# Designing a minibinder against a thioredoxin family protein

The target is a thioredoxin family protein from Actinomycetota. Its binding site centres on a strand and the loops around it, with helices at the edges.

Target sequence: MRVELPYFDGCPNWQLADQRPRDALIQAGRDDVRVEHRRVTTPEQAQAAGFRGSPTVLVDGRDPFADQDAPVGLSCRVFRTEAGLAGAPTVEQLFRVLS

Starting design, an 84-residue minibinder: MTKEEAKEELKKRLKEQGVDKEILKKYLPSFKIAAKINPEFQPRMRVTNGPDEPKNLSFGITYGIFEDMSKETAFKIIEEILNE

Predicted complex (target, then binder):
Amino acid sequence: MRVELPYFDGCPNWQLADQRPRDALIQAGRDDVRVEHRRVTTPEQAQAAGFRGSPTVLVDGRDPFADQDAPVGLSCRVFRTEAGLAGAPTVEQLFRVLS
Amino acid sequence: MTKEEAKEELKKRLKEQGVDKEILKKYLPSFKIAAKINPEFQPRMRVTNGPDEPKNLSFGITYGIFEDMSKETAFKIIEEILNE
Repeated sequence: MRVELPYFDGCPNWQLADQRPRDALIQAGRDDVRVEHRRVTTPEQAQAAGFRGSPTVLVDGRDPFADQDAPVGLSCRVFRTEAGLAGAPTVEQLFRVLS
Repeated sequence: MTKEEAKEELKKRLKEQGVDKEILKKYLPSFKIAAKINPEFQPRMRVTNGPDEPKNLSFGITYGIFEDMSKETAFKIIEEILNE
């Protein structure tokens, strides 16, 4: 399993979006899986990565939170969680898509 | 759409998605950084549902709103909303 974290420079949530997937992987018994960071700076890079906003979590090249109609491109993502809107998915949401 | 139409439509969508001014204020710097990196960037925001939610069919909050205006005008609209 490959977990990637594409983001653009200045995303205010990249640290949170990095920590939560790592915590979810530990809870899933997969502390052997590394989270790879990828900087996205151009529309071409966004297209190649399937990047639909910052931050994005890719699992084996797929965005498990993808909206069916979400365009690839540079945008800011806000995640709907049980506790309200947040800059990254919760550890619980990530556990569900990582396990 | 006109500046006034864009402002009212954006306010409507923010309310529909539950994005209050505090959330919008947090993302304004990120929009500005993205605009420096990509000259064609317009402010873009999307609310993403959790994995237990129905298939997310919601459009991005800013979809189609700023296409006919400069990004300076688009940022001005966002700043006006935050100051109301």

Every structure and binding change here is a computational prediction, not an experimental observation.

Initially, the binder's first strand pairs with the backbone of target C76, V78 and R80, while its second helix lies across target F8 and C76. Each step mutates the running best binder, which begins as the starting design, and is compared with it.

## Step 1: A34P

A34P is predicted to destabilize the complex severely. Binder A34, in the second helix, rests against target F8, whereas the proline variant has no reliable docked structure. Proline lacks a backbone NH and probably distorts this helix. The starting design stays.

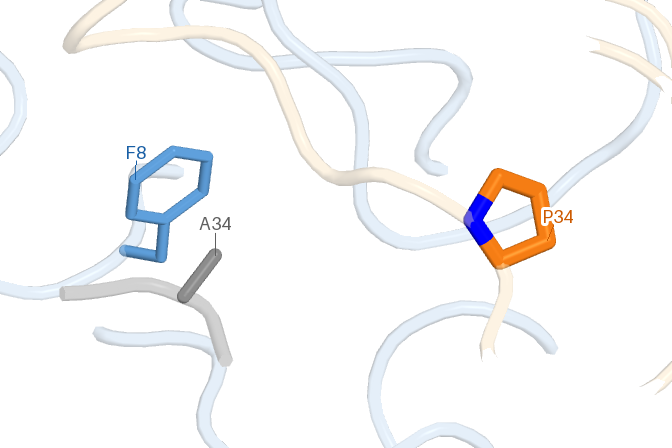
Overlay of A34P near target F8, with the old side chain gray, the new one orange and target residues blue. Only one of the repeated predictions is pictured each time, with dashes for its possible hydrogen bonds; the discussion ignores those that don't recur across predictions.

## Step 2: I33E, T48L, Y63E

With I33E, T48L and Y63E, predicted affinity is higher, making this the running best. On the binder's strand, L48 trades threonine's hydrogen bond to target R77 for nonpolar contact with it, still touching target F65 and F79. Binder E33 sits unfavorably near the like-charged target D9, and position 63 makes no lasting contact. Leucine is a plausible contributor, though it is not isolated.

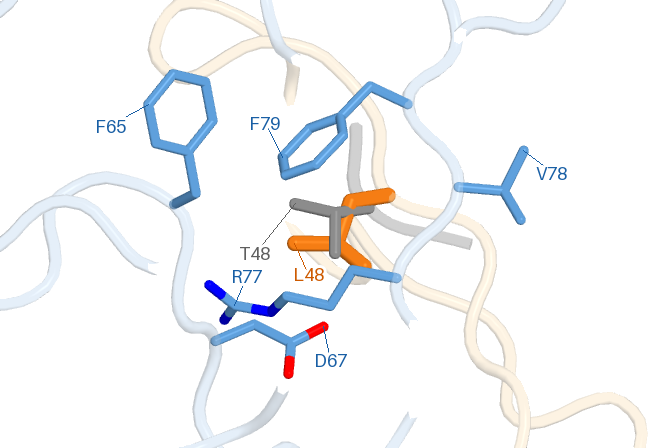
T48L beside target F65, R77 and F79.

## Step 3: Q17D, R46V, L48N

Q17D, R46V and L48N lower predicted affinity sharply, leaving no trustworthy pose. Previously, binder Q17 hydrogen-bonded to target R80, R46 touched target A70, and L48 lay against target F65, R77 and F79. Any of these changes could be responsible, and none is kept.

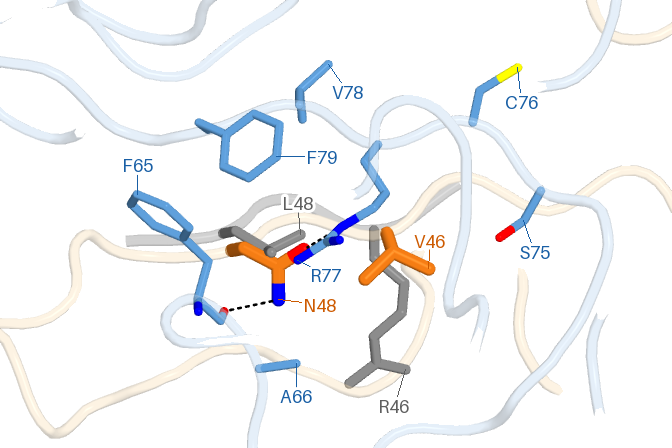
L48N and R46V near target F65 and S75 through F79.

## Step 4: S30Y, E40F

S30Y and E40F are predicted to stabilize the complex, and both carry forward. Binder S30 touched target F8 and hydrogen-bonded to the G10 backbone; Y30 instead meets target P12. Binder F40 reaches target P43 from a loop position that previously had no stable partner. Aromatic rings sit well against proline, so either may help offset binder Q17's lost hydrogen bonds to target R80.

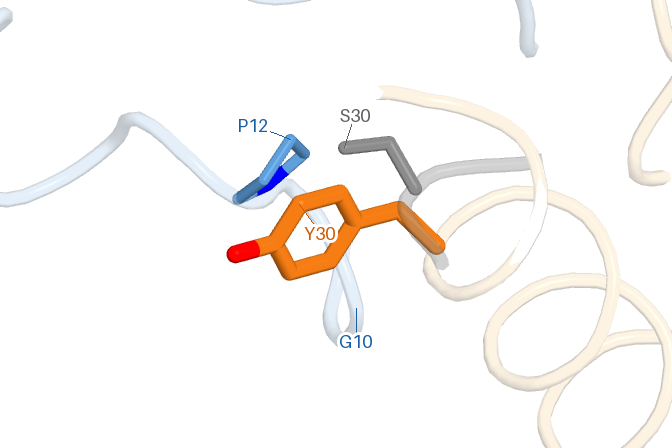
Overlay of S30Y near target G10 and P12.

## Step 5: Y27E, R46Q

Predicted affinity falls with Y27E and R46Q, so the running best holds. Binder E27 keeps the hydrogen bond to target N13 but loses the ring's contact with target V78. Binder R46 had formed a salt bridge with target D67; neutral glutamine instead hydrogen-bonds to the target's R52 backbone. Both losses may matter.

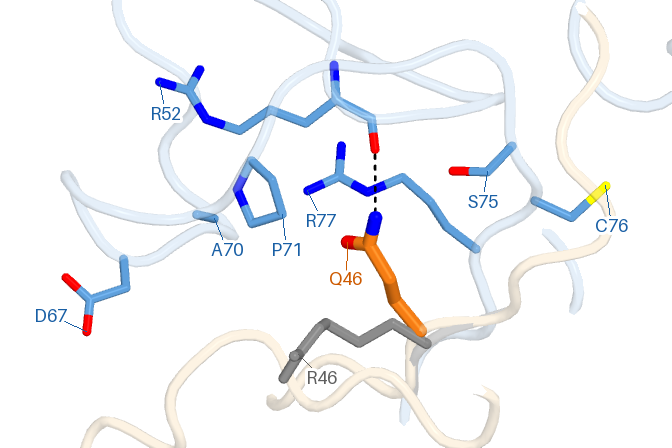
R46Q among target R52, D67 and A70.

## Step 6: I23E, F41V, G50A

Together, I23E, F41V and G50A are predicted to destabilize the complex and are dropped. Binder E23 gains a hydrogen bond to the backbone of target L85 but loses isoleucine's contact with target V78. Binder V41 still touches target F8, exchanging C76 for L74, and A50 meets target Q93. Reduced hydrophobic coverage may outweigh the additions.

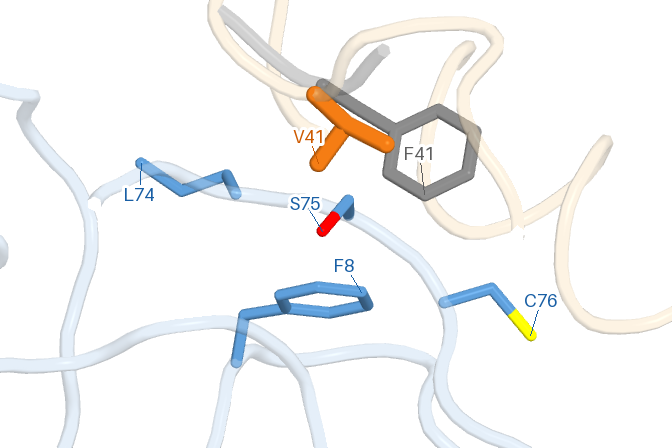
F41V near target F8, L74 and C76.

## Step 7: R46E, L48D, L57G

R46E, L48D and L57G give lower predicted affinity and are set aside. Binder E46 loses the salt bridge to target D67, bringing an acid toward an acidic loop. Binder D48 gains a salt bridge with target R77, yet the combination still falls short. Neither residue at binder position 57 holds a contact.

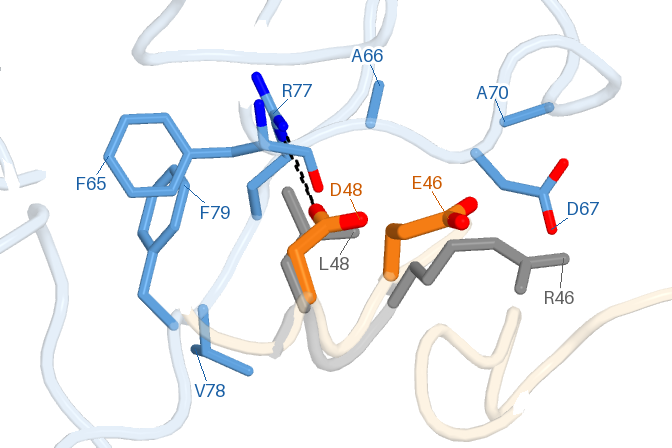
L48D and R46E near target D67, R77 and F79.

## Step 8: P29K, N49A, E84D

Predicted affinity rises with P29K, N49A and E84D, which enter the running best. Binder A49 gives up asparagine's hydrogen bond to target R80, while Q17 regains one. Binder positions 29 and 84 have no persistent target contact. The contacts offer no clear explanation, although removing a proline may steady the second helix.

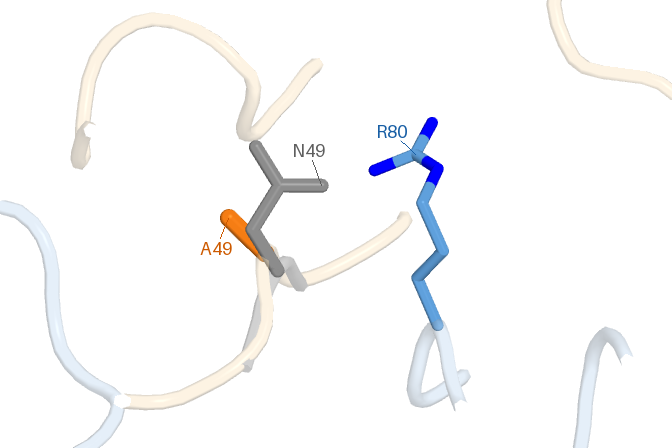
N49A beside target R80.

## Step 9: Y30E

Y30E alone causes a large drop in predicted affinity and is rejected. Binder Y30 lay against target P12; with glutamate, no dependable pose emerges. A negative charge may be poorly tolerated by this proline-containing patch close to target D9.

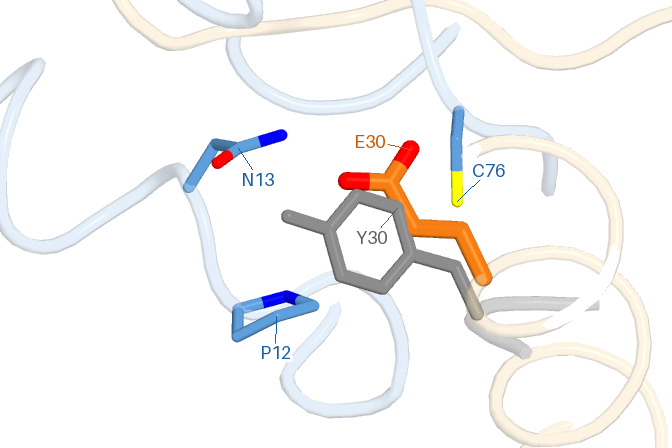
Overlay of Y30E near target P12, N13 and C76.

## Step 10: I23L, I37L, S70D

The combination I23L, I37L and S70D is predicted to stabilize the complex and becomes the running best. Binder L23 preserves the contact with target L85, L37 only grazes target D9 and G10 where isoleucine sat closer, and position 70 has no regular partner. The contacts do not explain the gain; leucine's greater helix preference might contribute.

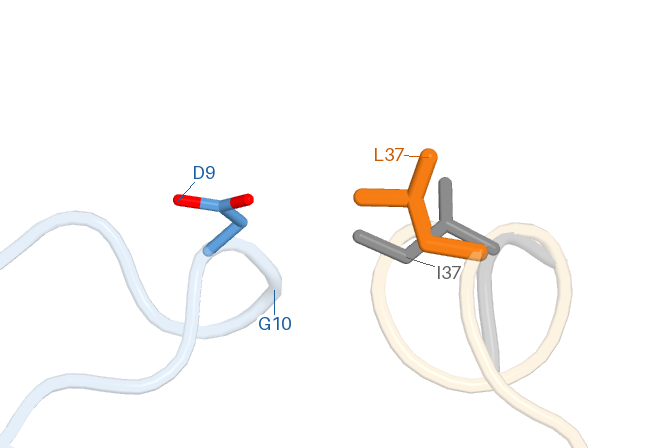
I37L next to target D9 and G10.

## Step 11: Y27D, R46Y, L48R

For Y27D, R46Y and L48R, predicted affinity is much lower, and the binder cannot be placed reliably. The mutations remove binder Y27's ring from target C76, R77 and V78, remove the charge that paired with target D67, and replace a leucine beside target R77 with a like charge. Their effects cannot be separated, and all are discarded.

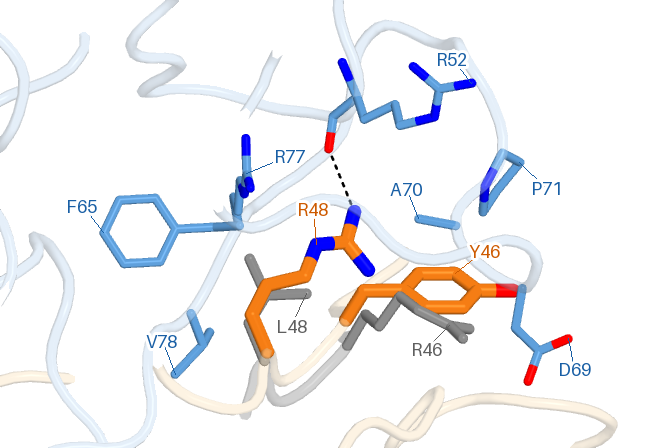
L48R and R46Y near target F65, D69, A70 and R77.

## Step 12: A34L, L37K, R46N

A34L, L37K and R46N are predicted to destabilize the complex greatly, leaving the running best unchanged. Binder L34 retains alanine's contacts with target F8 and G10, and position 37 remains marginal. Binder N46 pairs with the target's backbone but loses arginine's contacts with target D67, D69 and A70, the likeliest cost.

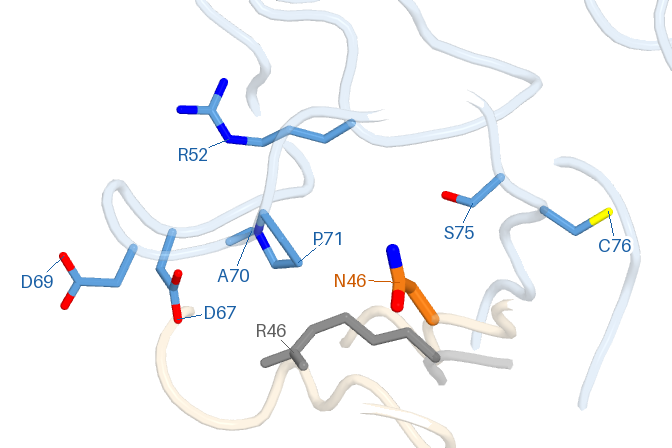
R46N near target D67, D69 and A70.

## Step 13: Q17K, R46A

Predicted affinity drops steeply with Q17K and R46A, and neither is retained. Binder K17 loses glutamine's hydrogen bonds to target R80. Binder A46 keeps its backbone bond to target V78 but cannot reach the acidic loop. A new salt bridge from binder E53 to target R80 does not make up the difference.

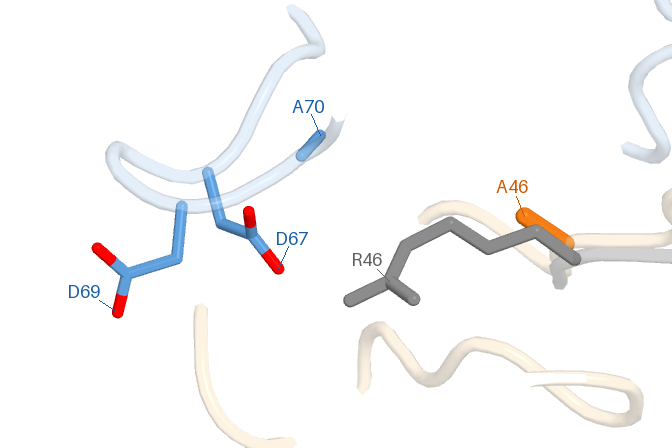
R46A facing target D67, D69 and A70.

## Step 14: Y30S, L37K, L48N

Y30S, L37K and L48N leave predicted affinity essentially unchanged, so the running best stands. Binder S30 still touches target P12, and K37, like leucine, only brushes target D9 and G10. Binder N48 loses target F65 but touches F79 and hydrogen-bonds to R77 and the V78 backbone. This tolerance suggests that L48N alone may not explain step 3.

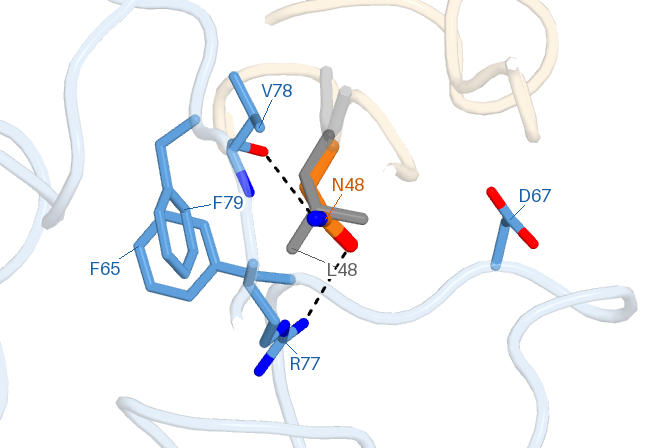
L48N among target F65, R77, V78 and F79.

## Step 15: F40L, R44I, R46H

F40L, R44I and R46H are predicted to destabilize the complex strongly and are not adopted. Binder L40 still meets target P43, while I44 keeps target S75 but loses P71. Binder H46 touches target P71 in place of D67, D69 and A70. Short and mostly neutral, histidine is probably a poor substitute for arginine here.

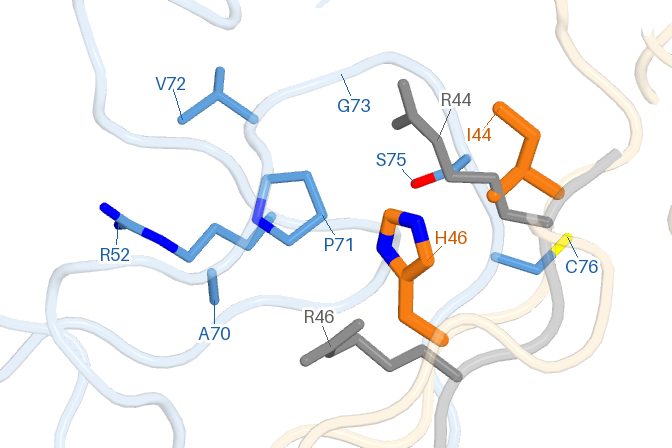
R46H and R44I near target A70, P71 and S75.

## Step 16: R46S, P51G, K55L

With R46S, P51G and K55L, predicted affinity is far lower, and the running best remains. Binder S46 loses the salt bridge to target D67. Binder G51 scarcely reaches target F65, Q93 and V97, which proline covered, and L55 lacks lysine's hydrogen bond to the target's P64 backbone. All three could contribute.

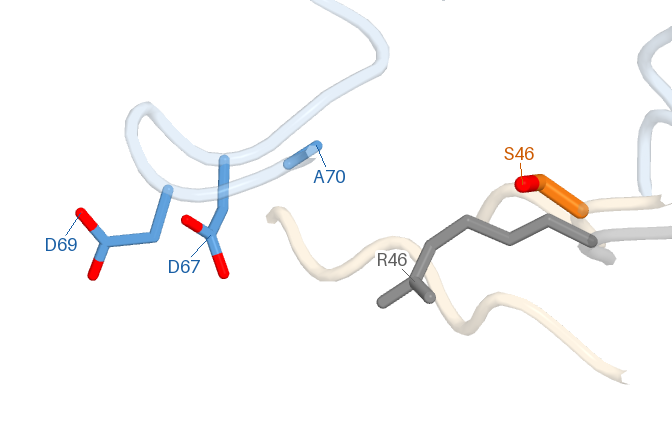
R46S opposite target D67, D69 and A70.

## Step 17: L48F

L48F by itself raises predicted affinity and is carried forward. Binder F48 preserves the backbone pairing and the contact with target R77, while exchanging target F65 for A66 and A70. The broad ring probably fills the space between the target's strand and loop better. Binder E53 also gains a salt bridge with target R80.

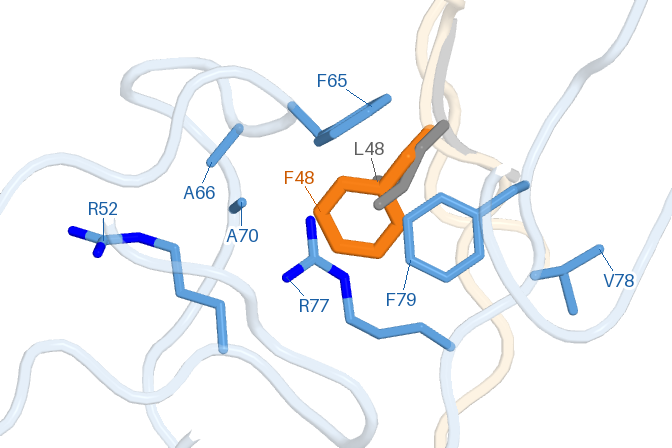
L48F among target F65, A66, A70 and R77.

## Step 18: R46L

The single mutation R46L is predicted to destabilize the complex substantially and is discarded. Binder L46 keeps the backbone bond to target V78 and touches P71, but loses target D67, D69 and A70. The bridge from binder E53 to target R80 also disappears. This isolated change supports the inference that arginine's reach and charge matter.

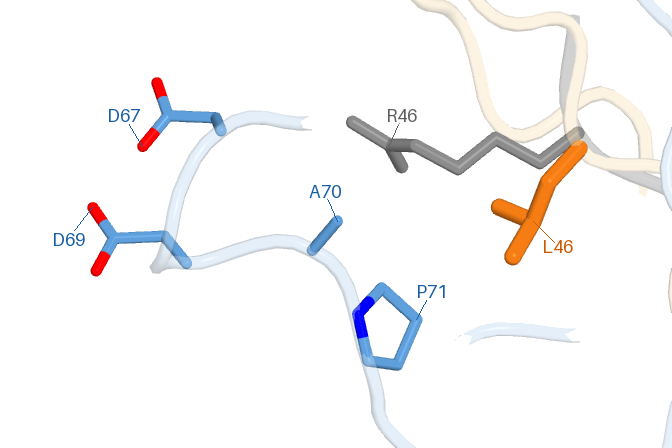
R46L near target D67, D69, A70 and P71.

## The final design

The overall best is the step 17 design, which carries the changes from steps 2, 4, 8, 10 and 17. Its interface is modelled with confidence, and its predicted affinity is far higher than the starting design's.

Final sequence: MTKEEAKEELKKRLKEQGVDKELLKKYLKYFKEAAKLNPFFQPRMRVFAGPDEPKNLSFGITEGIFEDMDKETAFKIIEEILND

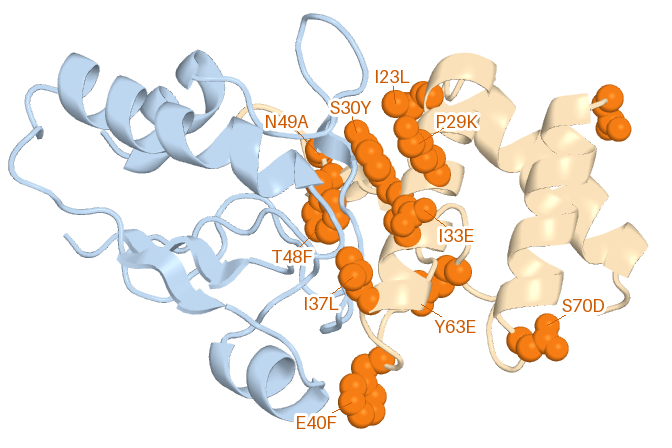
The final complex, with the target pale blue, the binder pale orange and side chains that differ from the start as orange spheres.

## What this target wants from a binder

The predictions favor a binder strand paired with the backbone of target V78 and R80. On it, they favor arginine at position 46, reaching the acidic loop at target D67 and D69; every variant replacing it has lower predicted affinity. At binder position 48, phenylalanine beats leucine beside target A66, A70 and R77. Asparagine there is tolerated in one combination, while charged residues appear only in poorer variants.

Along the binder's second helix, the predictions favor leucine at 23 against target L85, tyrosine at 27 over target C76 through V78, and alanine at 34 against target F8. Binder position 30 accepts tyrosine or serine beside target P12. In the binder's loops, the best design places F40 against target P43, F41 against target F8, and P51 against target F65, Q93 and V97. Support for positions 23, 27, 40, 41 and 51 comes from combined mutations and is less certain.

The clearest changes to avoid, according to the predictions, are proline at binder position 34, glutamate at 30, and loss of the arginine at 46.